# Changes to a minibinder against thiol reductase thioredoxin

The target was thiol reductase thioredoxin from Gammaproteobacteria.

Target sequence: MTPITQQQQLDAVLAARPAVLVLYGGGACGVCQAIKPRLEAMLAAEFAEMDALYVDCQGEASPLCAQQRVFSLPVVQLWFQGQLFETFVRVFSLGEVRRSLQRPYAMLFPPG

Starting binder: MDVARFLREFFSRALRRRGRVRSARVREVLRRARTPREVQKEIFSMSDEELERLYRDFRREIR

Modelled complex:
Amino acid sequence: MTPITQQQQLDAVLAARPAVLVLYGGGACGVCQAIKPRLEAMLAAEFAEMDALYVDCQGEASPLCAQQRVFSLPVVQLWFQGQLFETFVRVFSLGEVRRSLQRPYAMLFPPG
Amino acid sequence: MDVARFLREFFSRALRRRGRVRSARVREVLRRARTPREVQKEIFSMSDEELERLYRDFRREIR
Repeated sequence: MTPITQQQQLDAVLAARPAVLVLYGGGACGVCQAIKPRLEAMLAAEFAEMDALYVDCQGEASPLCAQQRVFSLPVVQLWFQGQLFETFVRVFSLGEVRRSLQRPYAMLFPPG
Repeated sequence: MDVARFLREFFSRALRRRGRVRSARVREVLRRARTPREVQKEIFSMSDEELERLYRDFRREIR
């Protein structure tokens, strides 16, 4: 995942890329640290065209989390075509994220 | 069909011209979806057949 710290960086990626996952986490968040590598592996294996961004809400990127109104962790946002499609807050599974991604991803990145 | 291009054109054209749209299929989507996010959710939930029919109606009317 590509770490970002500023809203301008998020806006630039959303404007340039058709499918973006944003993970909001922190070093003191055990659930965040556990899910991050699993999200990375799932994206690399099943959704390779998606861009993945990481926002450390317990570090330098804390203002970005405030700007996005992220007040609890973890949060996963799914963005398609610059529009927020789905938000997962605190309690969710990798499977729920996978299921939410499947149809939009297949429609935006058809084989062949 | 290029779904990404269709979504962008639907956002910019159909939402702007919603009172002028005559296709019942396009009008029904616009009745249920008022924002780009809502339109996106509607389109991503469609079967391939439903999407193809919507696309044909859209192309025919909103050229």

All structures and outcomes here are predictions, with no measured affinity behind them.

## F44V

F44V was far inferior by the score to the starting design, which remained the incumbent. Binder Phe44, in helix 3, had nestled among target Phe80, Phe85, Pro104, Met107 and Leu108, and with valine no reliable complex was predicted. Valine is also hydrophobic, but its short, branched side chain probably could not fill the space the ring had occupied.

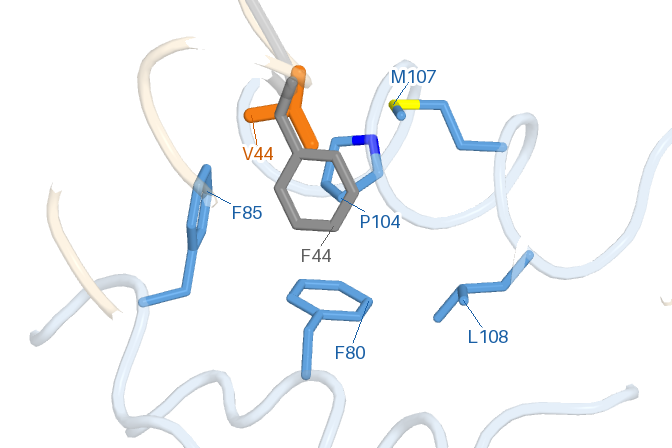
F44V with target Phe80, Phe85, Pro104, Met107 and Leu108, showing the old side chain in gray, the new one in orange and the target's residues in blue. These views use one predicted model apiece and draw its polar contacts as dashes; a bond that most other predictions lack is treated as absent in the text.

## Q40Y

Q40Y scored as inferior to the incumbent. Binder Gln40, one helical turn before Phe44, had rested against target Phe80, whereas the tyrosine variant could not be placed with confidence. A bulky, rigid ring may have been harder to accommodate here than a flexible amide side chain.

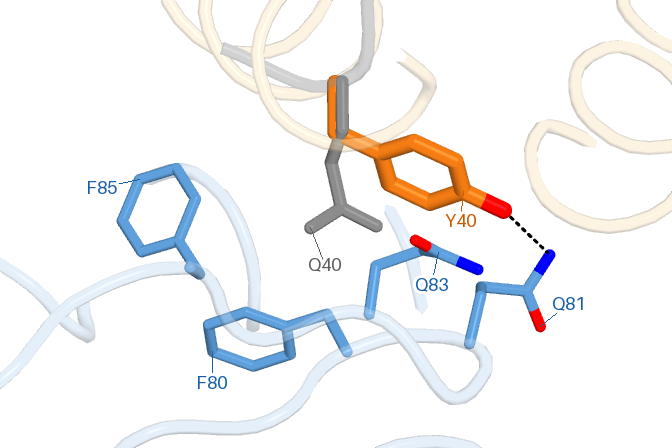
Q40Y beside target Phe80, Gln81, Gln83 and Phe85.

## V26D

With V26D, the design was far inferior by the score. Binder Val26, in helix 2, had no lasting contact with the target, yet the predicted binding mode became uncertain. The interface contacts did not explain this. One possibility is that aspartate, which is charged and a poor helix former, disturbed the binder's own fold.

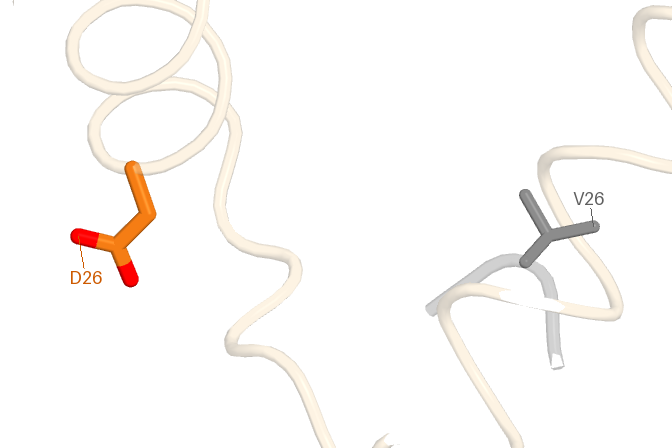
V26D overlaid on the incumbent's pose, with no target residue near enough to draw.

## K41E and F44Y

Together, K41E and F44Y proved far inferior to the incumbent. Binder Lys41, in helix 3, had lain against target Phe85, hydrogen-bonded to its backbone and formed a salt bridge with target Glu86. The variant had no dependable placement. Glutamate could have repelled Glu86, and tyrosine would have brought a hydroxyl into the nonpolar surroundings of binder Phe44. Either change, or both, may have been responsible.

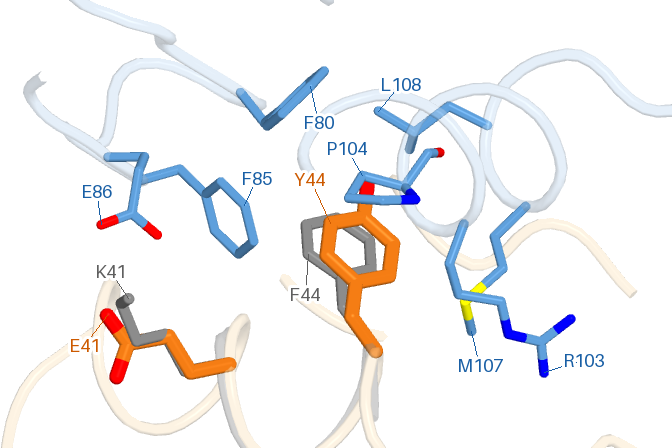
K41E and F44Y overlaid on the incumbent's pose, with target residues including Phe80, Phe85, Glu86 and Met107.

## A4G and I62Y

The variant carrying A4G and I62Y was superior by the score and became the incumbent. Binder position 4, in helix 1, only grazed target Gln81 and Leu108 as either alanine or glycine. Position 62, in a binder loop, had no consistent target contact before or after.

Elsewhere, binder Arg37 gave up its packing and backbone hydrogen bond with target Leu84 and bonded to the backbone of target Phe85, while binder Lys41 lost its own bond to that backbone. This exchange did not clearly explain the gain, and neither change could be credited alone.

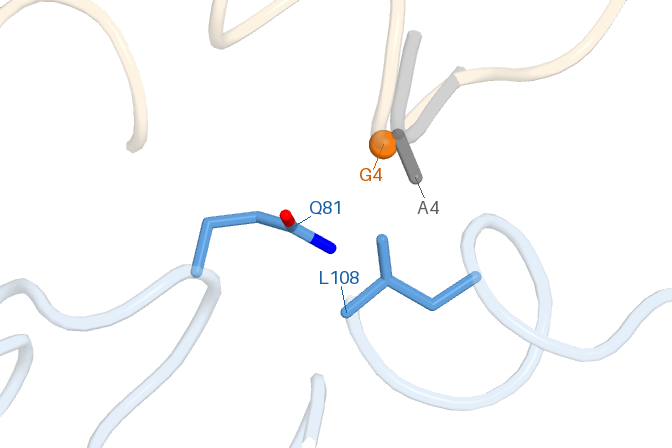
A4G near target Gln81 and Leu108.

## V3E and S47F

Combining V3E with S47F gave a far inferior score. Binder Val3, in helix 1, had packed against target Met107, and binder Ser47, in a loop, had just brushed target Arg103. No convincing complex emerged afterward. A carboxylate is a poor partner for methionine, which made V3E a plausible cause, although the added bulk in the loop could also have mattered.

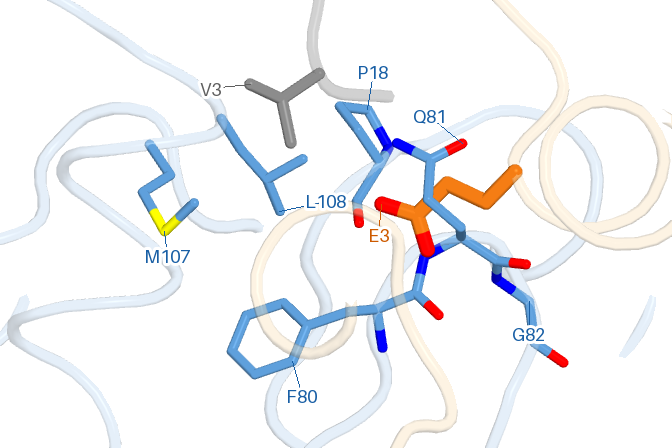
V3E overlaid on the incumbent's pose, with target residues including Phe80, Gln81, Met107 and Leu108.

## M46K

M46K was about level with the incumbent by the score and was not kept. Binder Met46, in a loop, had hydrogen-bonded to target Arg103 through its backbone, and lysine did the same. A main-chain bond needs no particular side chain, which may be why one long, flexible residue could stand in for another.

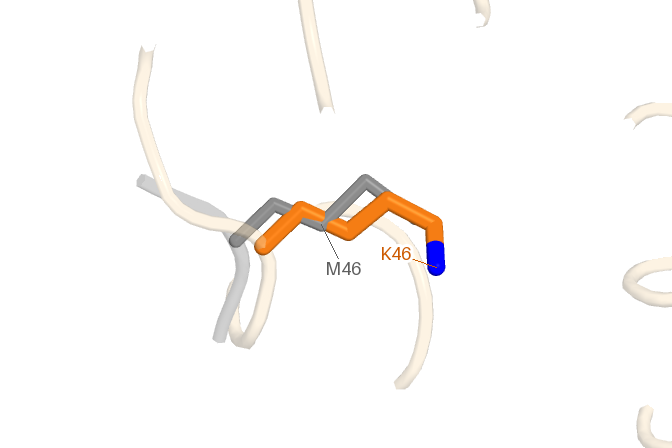
M46K, with no target residue close enough to be shown.

## R20L and Q40F

By the score, the pairing of R20L and Q40F was far inferior. Binder position 20, in a loop, made no steady target contact in either form. In this incumbent, binder Gln40 hydrogen-bonded to the backbone of target Phe80. Phenylalanine traded that bond for packing against target Phe80, Gln81, Gln83 and Phe85, while binder Phe44 lost contact with target Leu108.

A ring at position 40 may have crowded the neighboring packing, which would fit the earlier tyrosine result, but a cost from R20L could not be excluded.

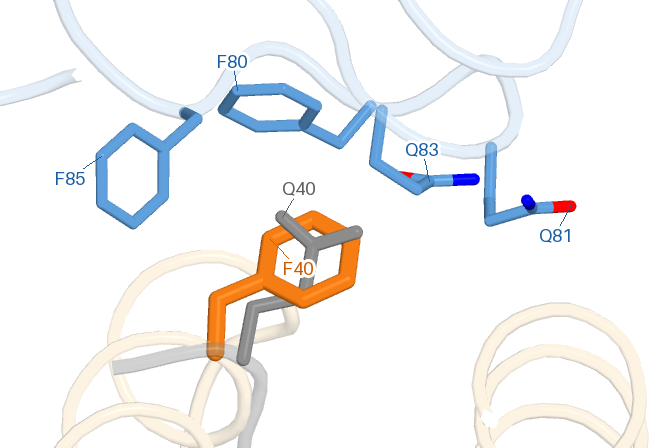
Q40F among target Phe80, Gln81, Gln83 and Phe85.

## V3A and I43N

V3A with I43N came out far inferior to the incumbent. Both binder positions had bordered target Met107, with Val3 packed against it and Ile43, in helix 3, touching it lightly. The variant's position on the target was uncertain. Shortening one side chain and making the other polar plausibly stripped hydrophobic cover from that methionine.

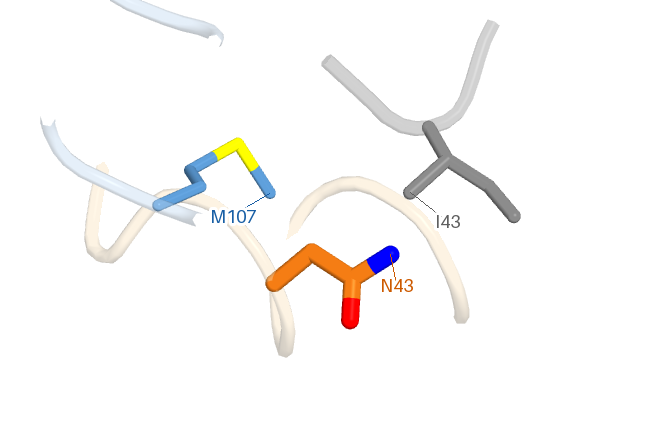
I43N overlaid on the incumbent's pose, next to target Met107.

## I43A

On its own, I43A was inferior by the score. Alanine skimmed target Met107 much as isoleucine had, but other contacts moved. Binder Phe11 left target Gln83, binder Arg37 shifted its hydrogen bond from the backbone of target Phe85 to that of Leu84 and packed there, and the backbone of binder Gly4 bonded to target Gln81. The isoleucine may therefore have helped position the binder's helices.

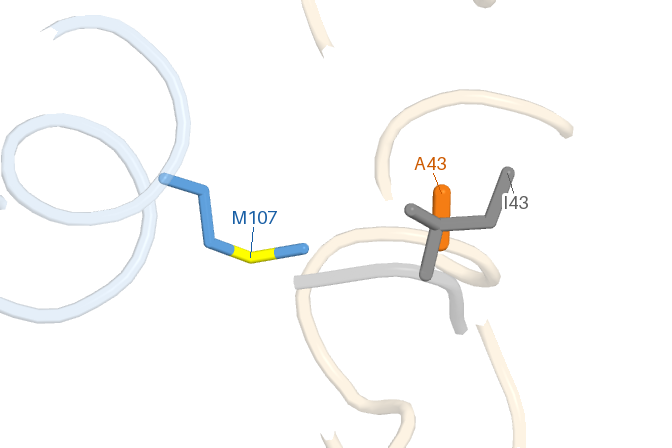
I43A beside target Met107.

## R37W and I43M

A far inferior score followed R37W and I43M. Binder Arg37, in helix 3, had packed against target Phe85, bonded to its backbone and paired with the charge of target Glu86, while binder Ile43 had only glanced off target Met107. The variant yielded no trustworthy pose. Tryptophan cannot supply a salt bridge, which offered one explanation, though the new methionine may have contributed too.

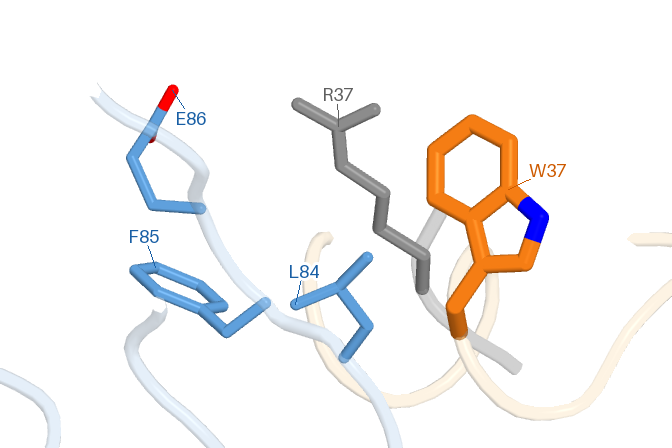
R37W with target Leu84, Phe85 and Glu86.

## F11I and R37Y

F11I plus R37Y was also far inferior by the score. Binder Phe11, in helix 1, had leaned on target Gln83, whereas isoleucine found no regular partner on the target. Binder Tyr37 still packed against target Phe85 but lacked arginine's backbone hydrogen bond and its salt bridge to target Glu86. Aromatic packing may have been a poor substitute for those polar interactions, although the changes were not tested separately.

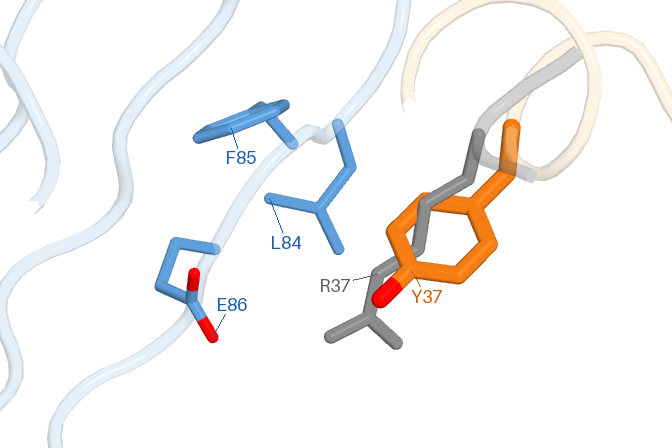
R37Y alongside target Leu84, Phe85 and Glu86.

## F11M

F11M was superior by the score and joined A4G and I62Y in the incumbent. The packing of binder Phe11 against target Gln83 disappeared, and methionine made no steady target contact in this model, so the contacts did not account for the gain. Methionine is flexible and favors helices, and it may have suited helix 1 better. The result also suggested that losing the Gln83 contact was not enough to explain the preceding variant.

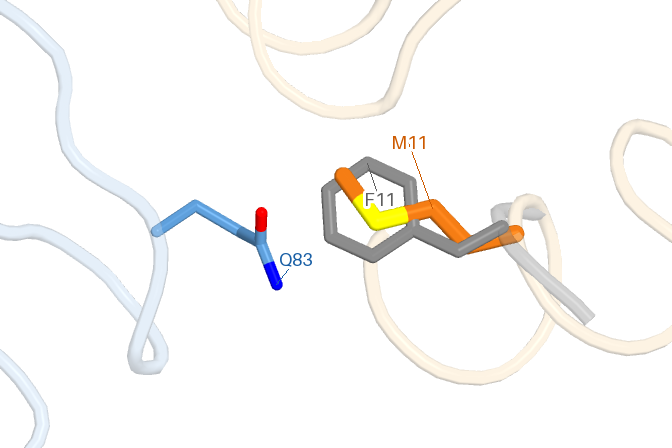
F11M near target Gln83.

## G4Q

Against the new incumbent, G4Q was inferior by the score. Binder Gly4 had scarcely reached target Gln81 and Leu108. Glutamine packed against both, bonded to Gln81 through its own backbone and hydrogen-bonded to the backbone of Leu108. Binder Leu7 also gained packing with target Gln81, and binder Arg37 gained packing and a backbone hydrogen bond with target Leu84.

However, binder Arg8 lost its hydrogen bond to target Gln81, and Arg37 lost its packing with target Phe85 and its salt bridge to target Glu86. The new contacts may have been worth less than those they displaced.

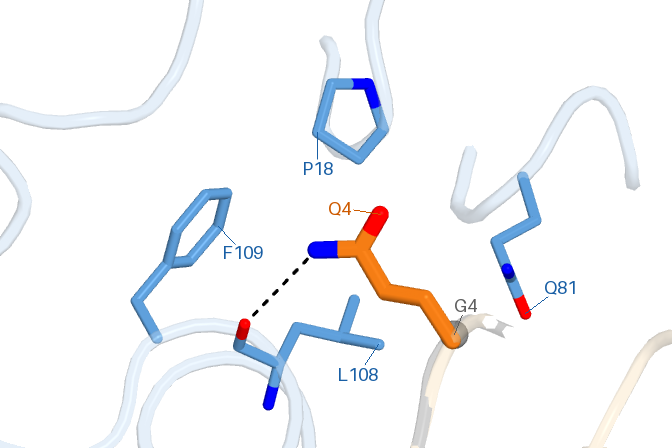
G4Q with target Pro18, Gln81, Leu108 and Phe109.

## K41H and F44E

The score placed the K41H and F44E variant as far inferior. Binder Lys41 had supplied packing against target Phe85 and a salt bridge to target Glu86, and binder Phe44 had filled the target's hydrophobic patch. No credible docked arrangement remained. Burying glutamate in that patch would probably be costly, and histidine, shorter and mostly neutral, would be unlikely to preserve the salt bridge.

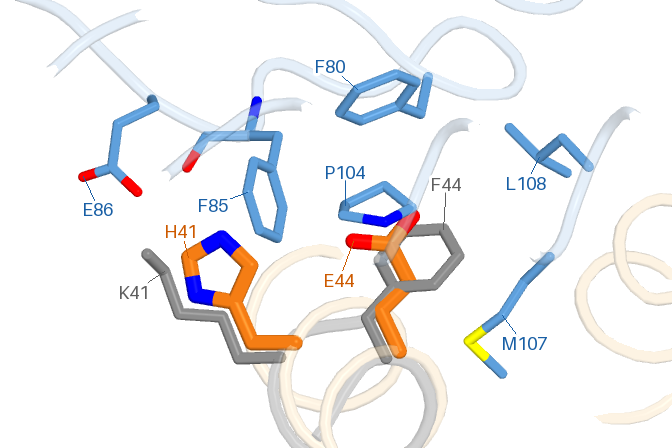
K41H and F44E overlaid on the incumbent's pose, with target Phe80, Phe85, Glu86, Pro104, Met107 and Leu108.

## M46Y

M46Y turned out inferior to the incumbent. The backbone bond from binder position 46 to target Arg103 survived, as it had with lysine. Farther away, binder Arg8 lost its bond to target Gln81, and binder Arg37 exchanged its contacts with target Phe85 for a bond to the backbone of target Leu84. Binder Gly4 gained a backbone bond to target Gln81, and binder Gln40 gained packing with target Phe80. The ring may have nudged the binder into a less favorable position.

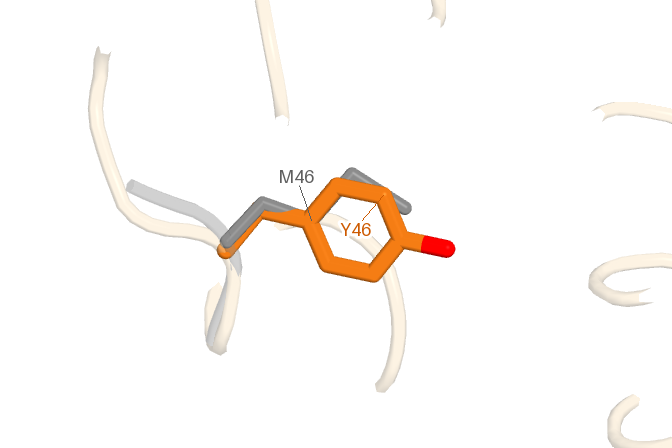
M46Y, with no target residue within drawing range.

## V21A and Q40L

V21A together with Q40L was superior by the score, and both were carried forward. Binder position 21, in a loop, had no persistent target contact with either residue. Binder Gln40 had by now been packing against target Gln83 and Phe85 while bonding to the backbone of target Phe80. Leucine kept that packing and replaced the bond with packing against Phe80, and binder Leu7 gained contact with target Gln81.

Leucine probably suited the aromatic surface without the bulk of tyrosine or phenylalanine. Still, no variant separated its effect from that of V21A.

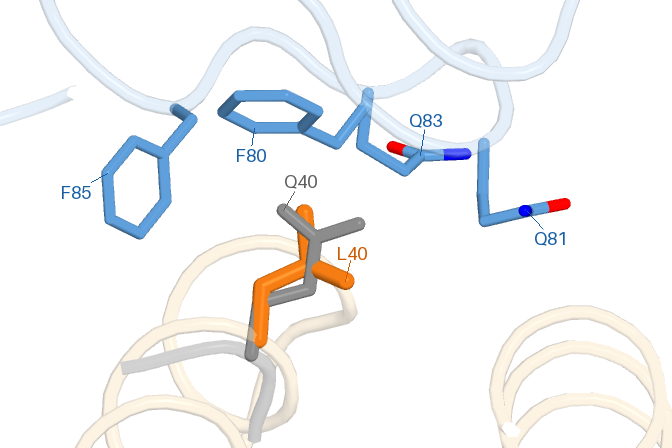
Q40L among target Phe80, Gln81, Gln83 and Phe85.

## R22E and R59V

R22E and R59V left the design far inferior by the score. Neither binder Arg22, in a loop, nor binder Arg59, in helix 4, had steadily engaged the target, yet the complex could no longer be modelled confidently. The contacts offered no explanation. A shift in overall charge or a disturbed binder fold was possible.

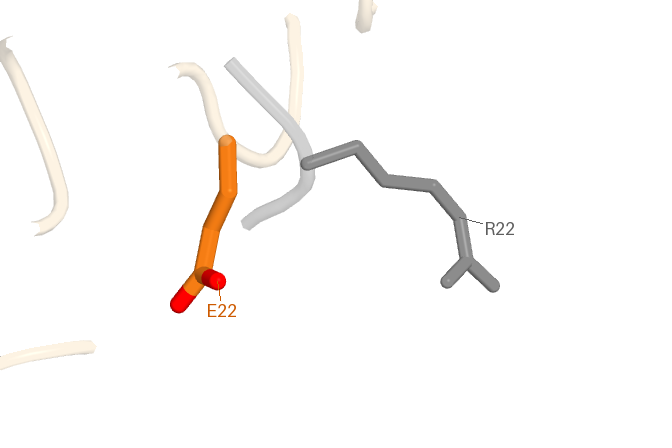
R22E overlaid on the incumbent's pose, with no target residue near enough to appear.

## G4Q and A14P

The combination of G4Q and A14P scored as inferior. Where glycine had made only faint contact, binder Gln4 packed against target Pro18 and Leu108 and again formed hydrogen bonds with target Gln81 and Leu108. Binder Arg8 once more lost its bond to Gln81. Binder position 14 had no stable target contact either way. Proline could have strained helix 1, but G4Q had already been inferior without it.

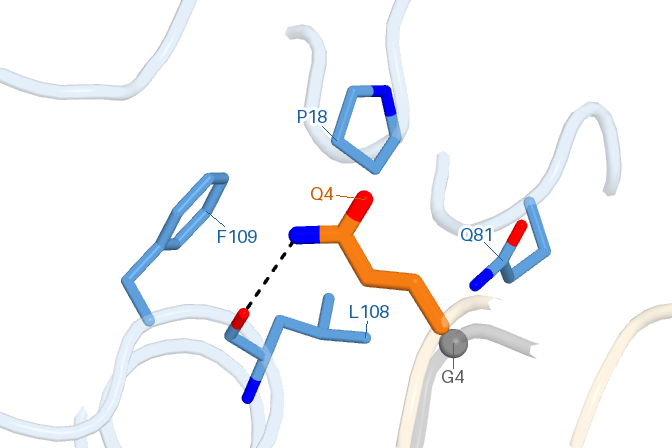
G4Q beside target Pro18, Gln81, Leu108 and Phe109.

## A4G, F11M, V21A, Q40L and I62Y together

The best design overall was the incumbent established by V21A and Q40L, which also carried A4G, I62Y and F11M. It was far superior to the start by the score, and its interface was predicted with confidence. In this model, binder Met11 did pack against target Gln83.

Final binder: MDVGRFLREFMSRALRRRGRARSARVREVLRRARTPREVLKEIFSMSDEELERLYRDFRREYR

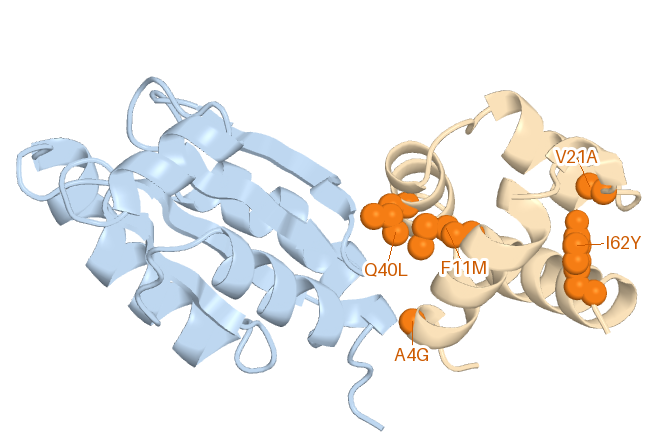
The whole final complex, with the target in pale blue, the binder in pale orange and side chains that differ from the start as orange spheres.

## What this target wanted from a binder

The predictions favored a hydrophobic center on binder helix 3. Phenylalanine at position 44 lay among target Phe80, Phe85, Pro104, Met107 and Leu108, and every variant that replaced it was far inferior. At binder position 40, the best design used a medium-sized aliphatic residue, leucine, against target Phe80, Gln83 and Phe85.

Beside that center, the models favored long, positively charged side chains. Binder Arg37 lay along target Leu84 and Phe85 and bonded to the strand's backbone, while binder Lys41 paired with target Glu86. Around the rim, binder Val3 covered target Met107, binder Leu7 and Arg8 engaged target Gln81, and binder Met11 and Pro36 met target Gln83. Target Arg103 was held by a salt bridge from binder Asp48 and by the backbone of binder position 46, where methionine and lysine did about equally well.

Single changes argued against shrinking binder Phe44 or Ile43, placing tyrosine at 40 or 46, and putting glutamine at 4. Paired changes suggested, less directly, keeping Val3 and avoiding aromatics at 37 or loss of the positive charge at 41. The predictions also favored caution away from the interface, where aspartate at binder position 26 and the joint replacement of Arg22 and Arg59 were both very costly.